# Reading an antibody interface on a DUF35 protein

A loop phenylalanine, next to an arginine, marked the site on the target, a DUF35 domain-containing protein from Erysipelotrichaceae. The binder was an antibody Fv. All structures were computer models, and all binding effects were predicted from them rather than measured.

Target sequence: MKRYTKNNHPVQKCHATVIGTSEQSYTPVPGYEPSRPLYEIQFETPDGPISFEVSRFAFPLLESGMKGELVWQGPDIISFEPWIQ

Starting Fv: VH: QVQLVQSGAEVKKPGSSVKVSCKASGGRFIYYFFHWVRQAPGQGLEWIGRILPINGGTNYNQKFKGRATITADKSTSTAYMELSSLRSEDTAVYYCARMWLWDDSYSIYWGQGTLVTVSS VL: QIQLTQSPSSLSASVGDRVTITCSASSSVSYLYWYQQKPGKAPKAWIYYGSNLYSGVPSRFSGSGSGTDYTLTISSLQPEDFATYYCQQSDSLPYTFGGGTKVEIK

Computed backbone of the complex, before any changes:
Amino acid sequence: MKRYTKNNHPVQKCHATVIGTSEQSYTPVPGYEPSRPLYEIQFETPDGPISFEVSRFAFPLLESGMKGELVWQGPDIISFEPWIQ
Amino acid sequence: QVQLVQSGAEVKKPGSSVKVSCKASGGRFIYYFFHWVRQAPGQGLEWIGRILPINGGTNYNQKFKGRATITADKSTSTAYMELSSLRSEDTAVYYCARMWLWDDSYSIYWGQGTLVTVSS
Amino acid sequence: QIQLTQSPSSLSASVGDRVTITCSASSSVSYLYWYQQKPGKAPKAWIYYGSNLYSGVPSRFSGSGSGTDYTLTISSLQPEDFATYYCQQSDSLPYTFGGGTKVEIK
């Protein structure tokens, strides 16, 4: 989802808590077979919940209750760095 | 500015070992996978293995199991690949490549390659 | 392990030609990449997830396909496009590459 309007969104940062994780299949383009899972993390932020797709490699590293610094740009996550606590 | 700088070319005898380094600059070292890929002269690309420095986790192509060791040094932001019991067919350019943990659609950067020549 | 078969292994084409190369996987894959490599240089990431261009890749390049059959197409070949193209899967360990398709000037 990085091909659209990214240059019109600032990089944002906030303190966030992981509050949900999900793995779902979907068809991202009409006419294509659904093939790759969507790995999604929901974060609680000061401005309410927000969800991002994360890589299949990052997904198993995140659990509900983790707190840390969330960085994103428009619809795309950049990183989530958990605190040592 | 992301850069992966590899160690220089090496000439080795059969039966010896080589350790290639890959020093990363730019970005947060521990949040990148570092892959090792080789290319024999005139041939295609062959995946050797990878490491994720944040947890030290490694995966190897079974073809190289027992001979390849991939490590990372967080303090110097350097990944290493050591290949033992060298044979002439191990003559190749060895590349490191870096992939962002959080979003694997992010661009993949490659080192310049290290020529390892194994000859008697 | 998943084998990737590229076709053709080489081709000769003129500037302005439409070029199509294929990558067939021995089992279904979702994480299919394409790389461009010029002689003496490291590969460059070109296309991810079968169809998405990396930043800086010219729009004359496109990728399509799903499952076991993927294609890379150059709509109007340019002099800087003469290179070897590799597909690569990261669905299953070990990660594997296709044998490459060398695109040469006619």

Numbering is sequential along each chain. Antibody residues are marked heavy or light, and all others belong to the target.

Initially, heavy Phe33, Met99, Leu101 and Asp104 surrounded target Phe57. Heavy Trp102 lay between Ala58, Leu62 and the strand carrying Phe80, while the light chain faced Arg36 and Arg56. Each trial mutated the incumbent, the best design so far.

## 1. Heavy 104

Mutating heavy aspartate 104 to glutamate was predicted to improve binding, and the variant became the incumbent. Both acids formed a salt bridge with Arg56 and rested against Phe57. The longer side chain may have reached the arginine more comfortably, but the contacts alone did not explain the gain.

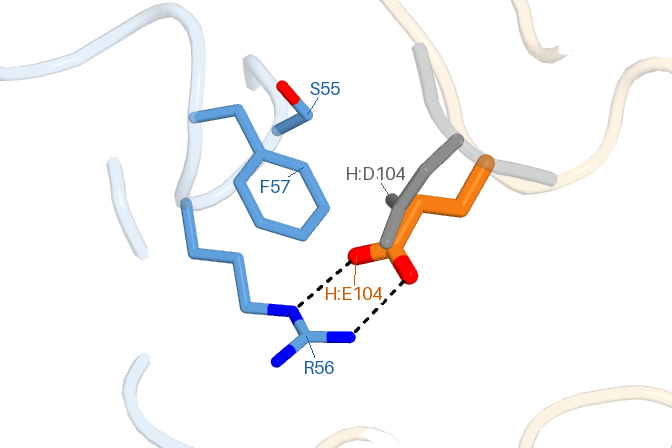
Heavy aspartate 104 (gray) to glutamate (orange), with target Ser55, Arg56 and Phe57 in blue. Only one of the repeated predictions is pictured each time, with dashes for its possible hydrogen bonds; only those that persist from model to model count as bonds in the text.

## 2. Heavy 33 and 105, light 30

Heavy phenylalanine 33 to tyrosine, heavy serine 105 to threonine and light serine 30 to phenylalanine together ranked worse and were dropped. Heavy 33 still met Phe57. However, heavy 105 lost its hydrogen bond to Arg3, and light 30 lost its backbone hydrogen bond to Arg36. Either loss could have contributed.

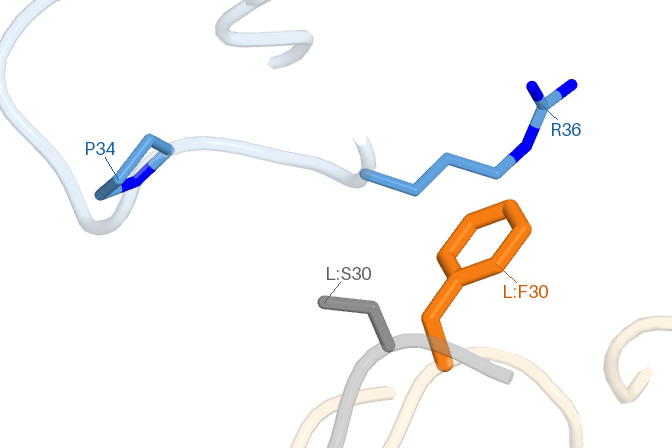
Light serine 30 to phenylalanine, beside target Pro34 and Arg36.

## 3. Heavy 102

Heavy tryptophan 102 to asparagine was predicted to impair binding severely and was rejected. The tryptophan had contacted Ala58, Leu62, Ile78, Ser79 and Phe80, with a main-chain hydrogen bond to Ser55. The variant could not be placed reliably, probably because a small polar amide could not fill this largely hydrophobic patch.

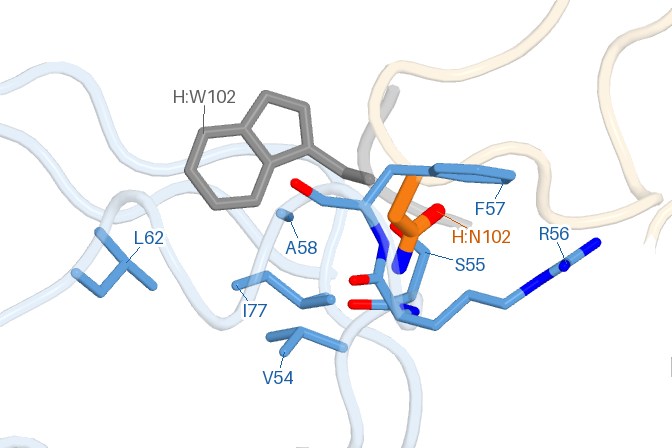
Heavy tryptophan 102 to asparagine, overlaid on the earlier pose near target Ser55, Ala58 and Leu62.

## 4. Heavy 28, light 49 and 54

With heavy arginine 28 to serine, light tyrosine 49 to glutamine and light tyrosine 54 to histidine, predicted binding was reduced, so the incumbent stayed. Heavy 28 gave up its salt bridge to Glu81, a plausible cause. Light 49 remained against Arg36 and added a hydrogen bond, while light 54 had no stable contact in either form.

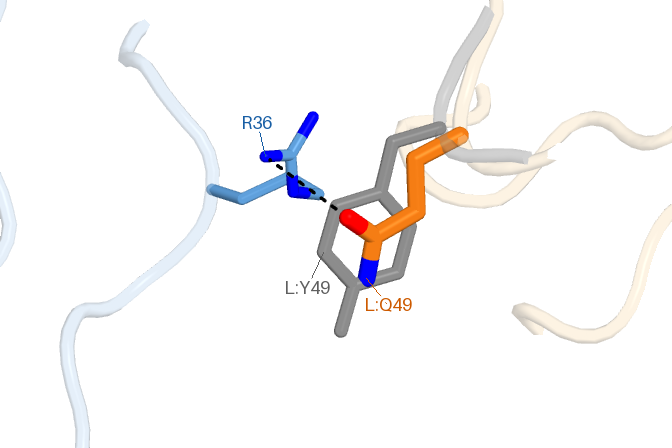
Light tyrosine 49 to glutamine, beside target Arg36.

## 5. Heavy 31 and 99

Heavy tyrosine 31 to threonine with heavy methionine 99 to glutamate was expected to reduce affinity and was discarded. Heavy 31 left Glu81, heavy 99 now only grazed Phe57, and heavy Trp100 lost its hydrogen bond to the Ile78 backbone. A carboxylate probably suited the aromatic ring less well than methionine had, although neither mutation was tested alone.

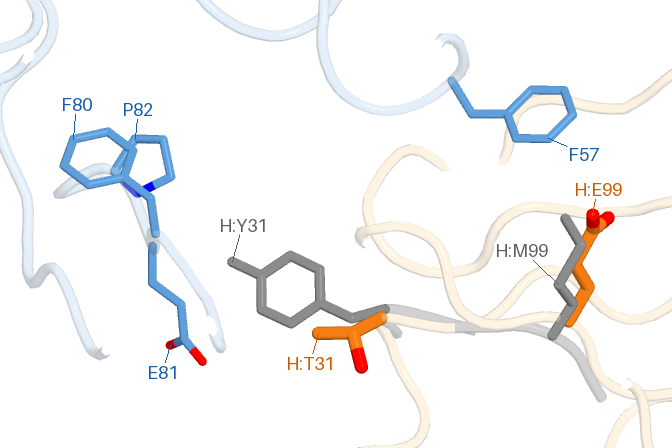
Heavy tyrosine 31 to threonine and methionine 99 to glutamate, with target Phe57 and Glu81.

## 6. Heavy 54 and 103

Heavy isoleucine 54 to leucine with heavy aspartate 103 to asparagine ranked better, and both were carried forward. Heavy Leu54 gained only a faint touch on Leu61. Heavy Asp103 had formed a salt bridge with Arg3 but sat near the negative Asp76; asparagine instead hydrogen-bonded to the Ile77 backbone. That bond and reduced repulsion may have outweighed losing both the bridge and a hydrogen bond from heavy Tyr106 to Lys6.

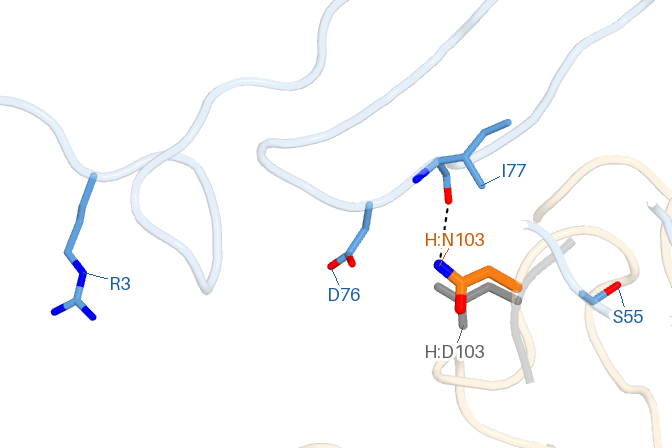
Heavy aspartate 103 to asparagine, with target Arg3, Asp76 and Ile77.

## 7. Heavy 102 and 103

Combining heavy tryptophan 102 to phenylalanine with heavy asparagine 103 to proline was predicted to be very harmful, and the incumbent stood. The old residues had filled the hydrophobic patch and bonded to the Ser55 and Ile77 backbones; the variant had no dependable binding geometry. Proline, lacking a hydrogen-bond donor and restricting the backbone, may have distorted the loop, but its effect was not isolated.

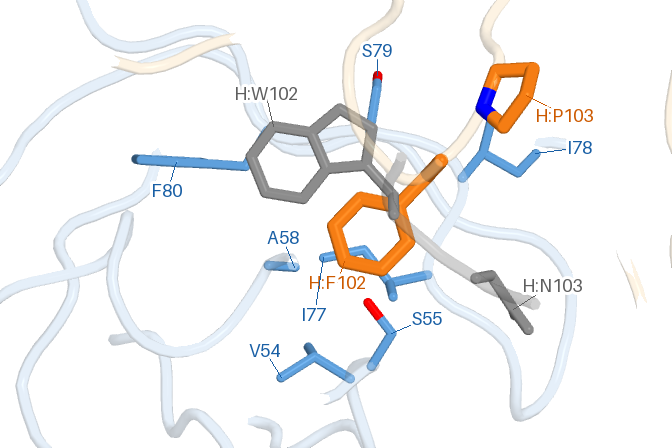
Heavy tryptophan 102 to phenylalanine and asparagine 103 to proline, near target Ser55, Ile77 and Phe80.

## 8. Heavy 102 and 104, light 49

Heavy tryptophan 102 to methionine, heavy glutamate 104 to tryptophan and light tyrosine 49 to glutamate ranked far worse and were abandoned. The mutations removed the ring in the hydrophobic patch, the acid paired with Arg56 and a ring against Arg36. The variant's placement was uncertain, and these losses could not be separated.

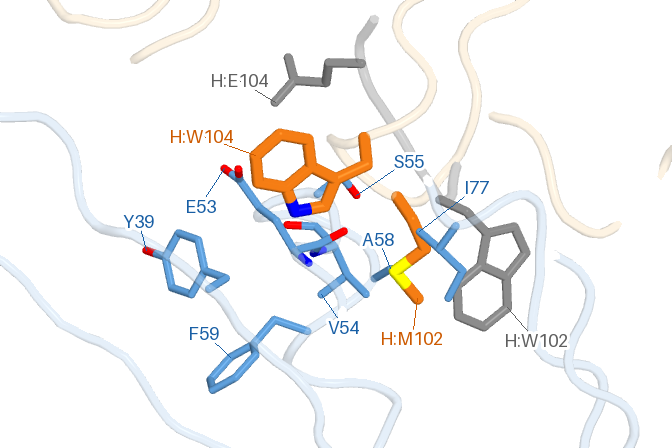
Heavy tryptophan 102 to methionine and glutamate 104 to tryptophan, overlaid on the earlier pose near target Ser55, Ala58 and Ile77.

## 9. Heavy 31, 100 and 102

Heavy tyrosine 31 to threonine, heavy tryptophan 100 to asparagine and heavy tryptophan 102 to phenylalanine were together expected to enhance affinity, giving a new incumbent. Heavy 31 moved from Glu81 to Ser79, and heavy Asn100 preserved the hydrogen bond to the Ile78 backbone. Heavy Phe102 kept the Ser55 bond and the hydrophobic patch, exchanging Ile78 for Ile77. Nearby, heavy Ile30 met Glu81, heavy Tyr106 met Ile78, and heavy Arg28 approached the similarly charged Lys13.

No single mutation could take the credit. Still, the result suggested that heavy Glu99 and Pro103 had been the liabilities in trials 5 and 7.

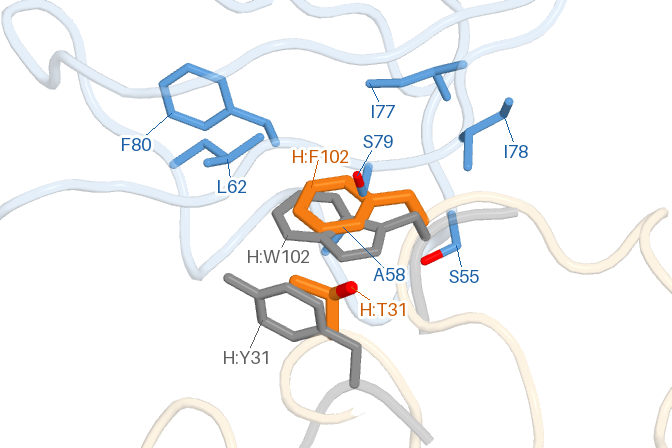
Heavy tryptophan 102 to phenylalanine and tyrosine 31 to threonine, with target Leu62, Ile77, Ser79 and Phe80.

## 10. Light 49 and 90

Light tyrosine 49 to glutamine with light serine 90 to aspartate left predicted binding about unchanged, and neither was kept. Light 49 still lay against Arg36, and light 90 turned a hydrogen bond with Arg56 into a salt bridge. Heavy Asn103 and Tyr106 gained packing against Ile77 and Asp76 respectively, while heavy Glu104 left Phe57. Gains and losses may have cancelled.

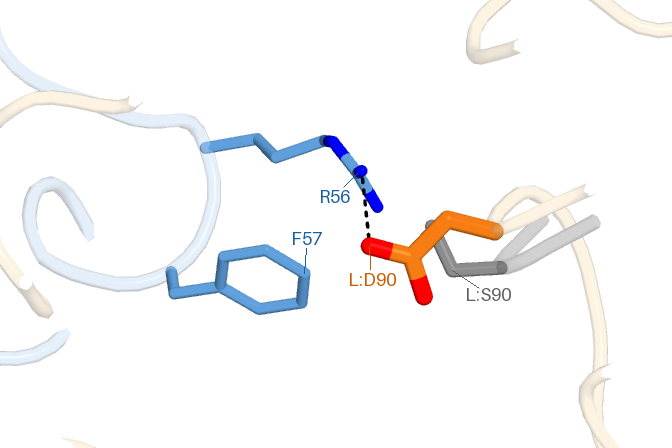
Light serine 90 to aspartate, beside target Arg56 and Phe57.

## 11. Heavy 105 and 106

Heavy serine 105 to alanine with heavy tyrosine 106 to glutamate was predicted to be harmless, but did not displace the incumbent. Heavy 105 made no lasting contact before or after. Heavy 106 lost Ile78 while heavy Thr31 gained Glu81, apparently an inconsequential exchange.

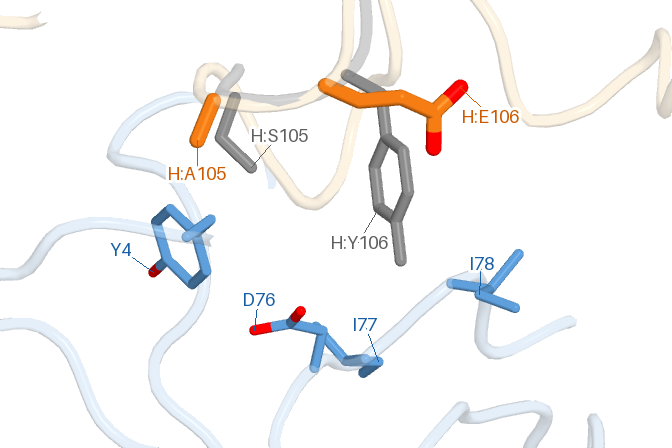
Heavy tyrosine 106 to glutamate and serine 105 to alanine, near target Asp76, Ile77 and Ile78.

## 12. Heavy 28 and 33, light 31

After heavy arginine 28 to asparagine, heavy phenylalanine 33 to valine and light tyrosine 31 to aspartate, predicted binding was greatly reduced, and the set was rejected. Heavy 28, by then salt-bridged to Glu69 and touching Val71, traded both for a hydrogen bond to Glu81. Heavy Val33 no longer reached Phe57.

Light Tyr31 had leaned on Arg36 and Arg56; aspartate formed salt bridges with both but packed only against Arg56. Light Asp91 also paired with Arg56, and light Tyr95 reached Phe57. Yet heavy Glu104 lost its salt bridge, and light Ser30 and Ser90 lost their backbone hydrogen bonds to the arginines. The new charge pairs seemingly could not replace the lost aromatic packing and polar network.

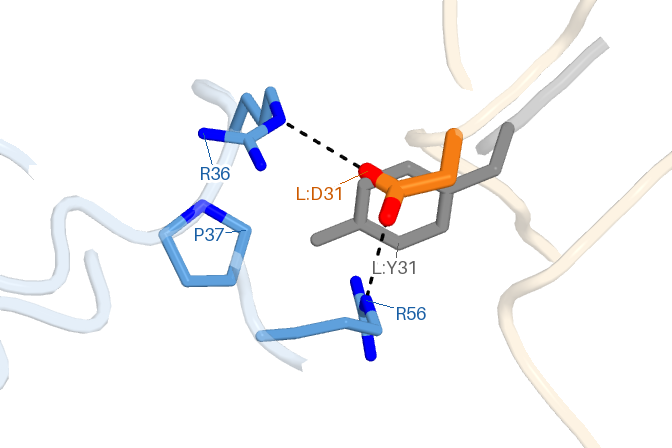
Light tyrosine 31 to aspartate, with target Arg36, Pro37 and Arg56.

## 13. Light 30

Light serine 30 to leucine ranked about the same and was not adopted. Leucine retained the packing and backbone hydrogen bond with Arg36 and also touched Ser35. That bond, absent with phenylalanine in trial 2, perhaps mattered more than added bulk.

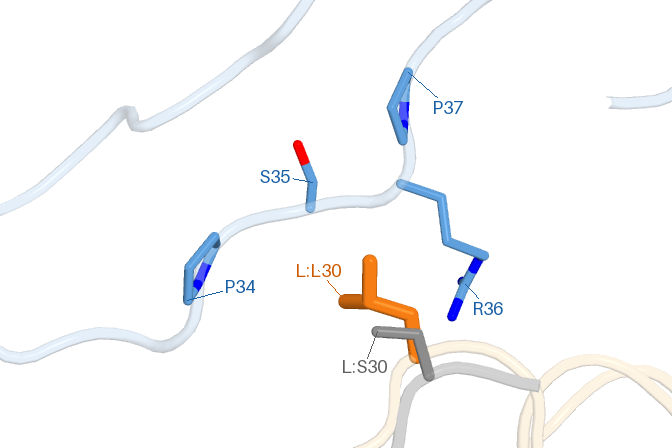
Light serine 30 to leucine, beside target Ser35 and Arg36.

## 14. Heavy 30

Heavy isoleucine 30 to leucine was expected to leave affinity much as it was, so the incumbent remained. Leucine only brushed Glu81, where isoleucine had packed, but heavy Thr31 picked up that contact and may have compensated.

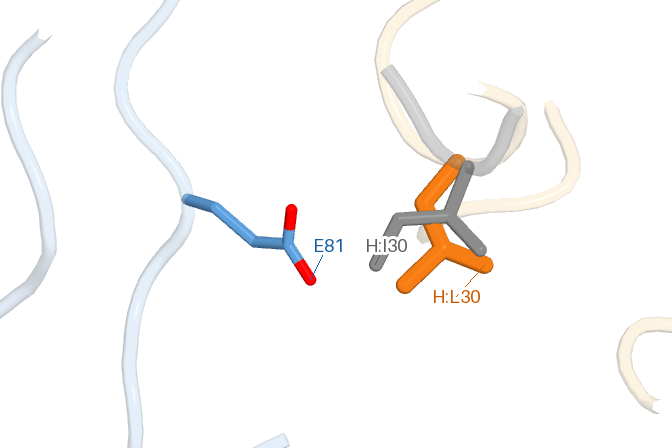
Heavy isoleucine 30 to leucine, beside target Glu81.

## 15. Heavy 106

With heavy tyrosine 106 to glutamate alone, predicted binding was essentially unchanged, and the tyrosine stayed. As in trial 11, the Ile78 contact disappeared, suggesting that it was dispensable.

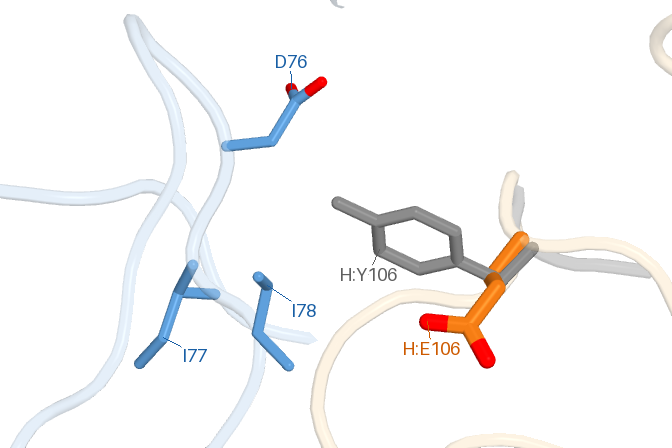
Heavy tyrosine 106 to glutamate, near target Asp76, Ile77 and Ile78.

## What the target wanted

The best design came from trial 9 and ranked far better than the start, with a confidently modelled interface. Its new residues were heavy Thr31, Leu54, Asn100, Phe102, Asn103 and Glu104.

Final Fv: VH: QVQLVQSGAEVKKPGSSVKVSCKASGGRFITYFFHWVRQAPGQGLEWIGRILPLNGGTNYNQKFKGRATITADKSTSTAYMELSSLRSEDTAVYYCARMNLFNESYSIYWGQGTLVTVSS VL: QIQLTQSPSSLSASVGDRVTITCSASSSVSYLYWYQQKPGKAPKAWIYYGSNLYSGVPSRFSGSGSGTDYTLTISSLQPEDFATYYCQQSDSLPYTFGGGTKVEIK

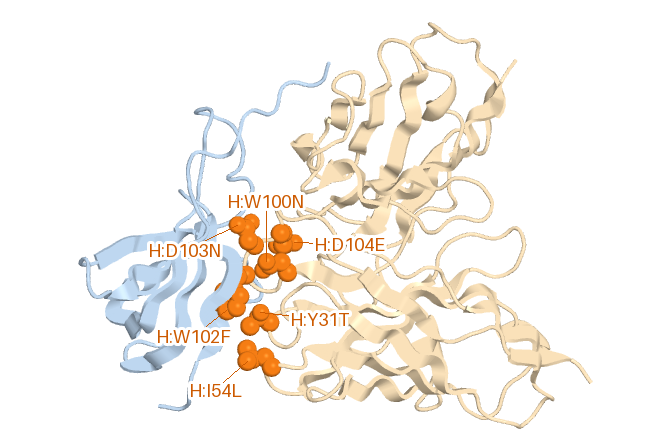
The final complex, with the target pale blue, the binder pale orange and side chains that differ from the start as orange spheres.

The predictions favored an interface centered on the third heavy-chain binding loop. Heavy 102 appeared to need an aromatic ring against Ala58, Leu62 and Phe80, and glutamate outranked aspartate at heavy 104, opposite Arg56. Neutral amides at heavy 100 and 103 suited the backbone of Ile78 and Ile77. The best models kept hydrophobic heavy Phe33, Met99 and Leu101 around Phe57, heavy Arg28 near a target acid, and light Tyr31 against the arginines. Heavy 30 and 106 and light 30 tolerated some variation.

The predictions argued against a small polar residue at heavy 102. Less directly, the combined mutations warned against proline or an acid at heavy 103, an acid at heavy 99, and sacrificing aromatic contacts for extra salt bridges.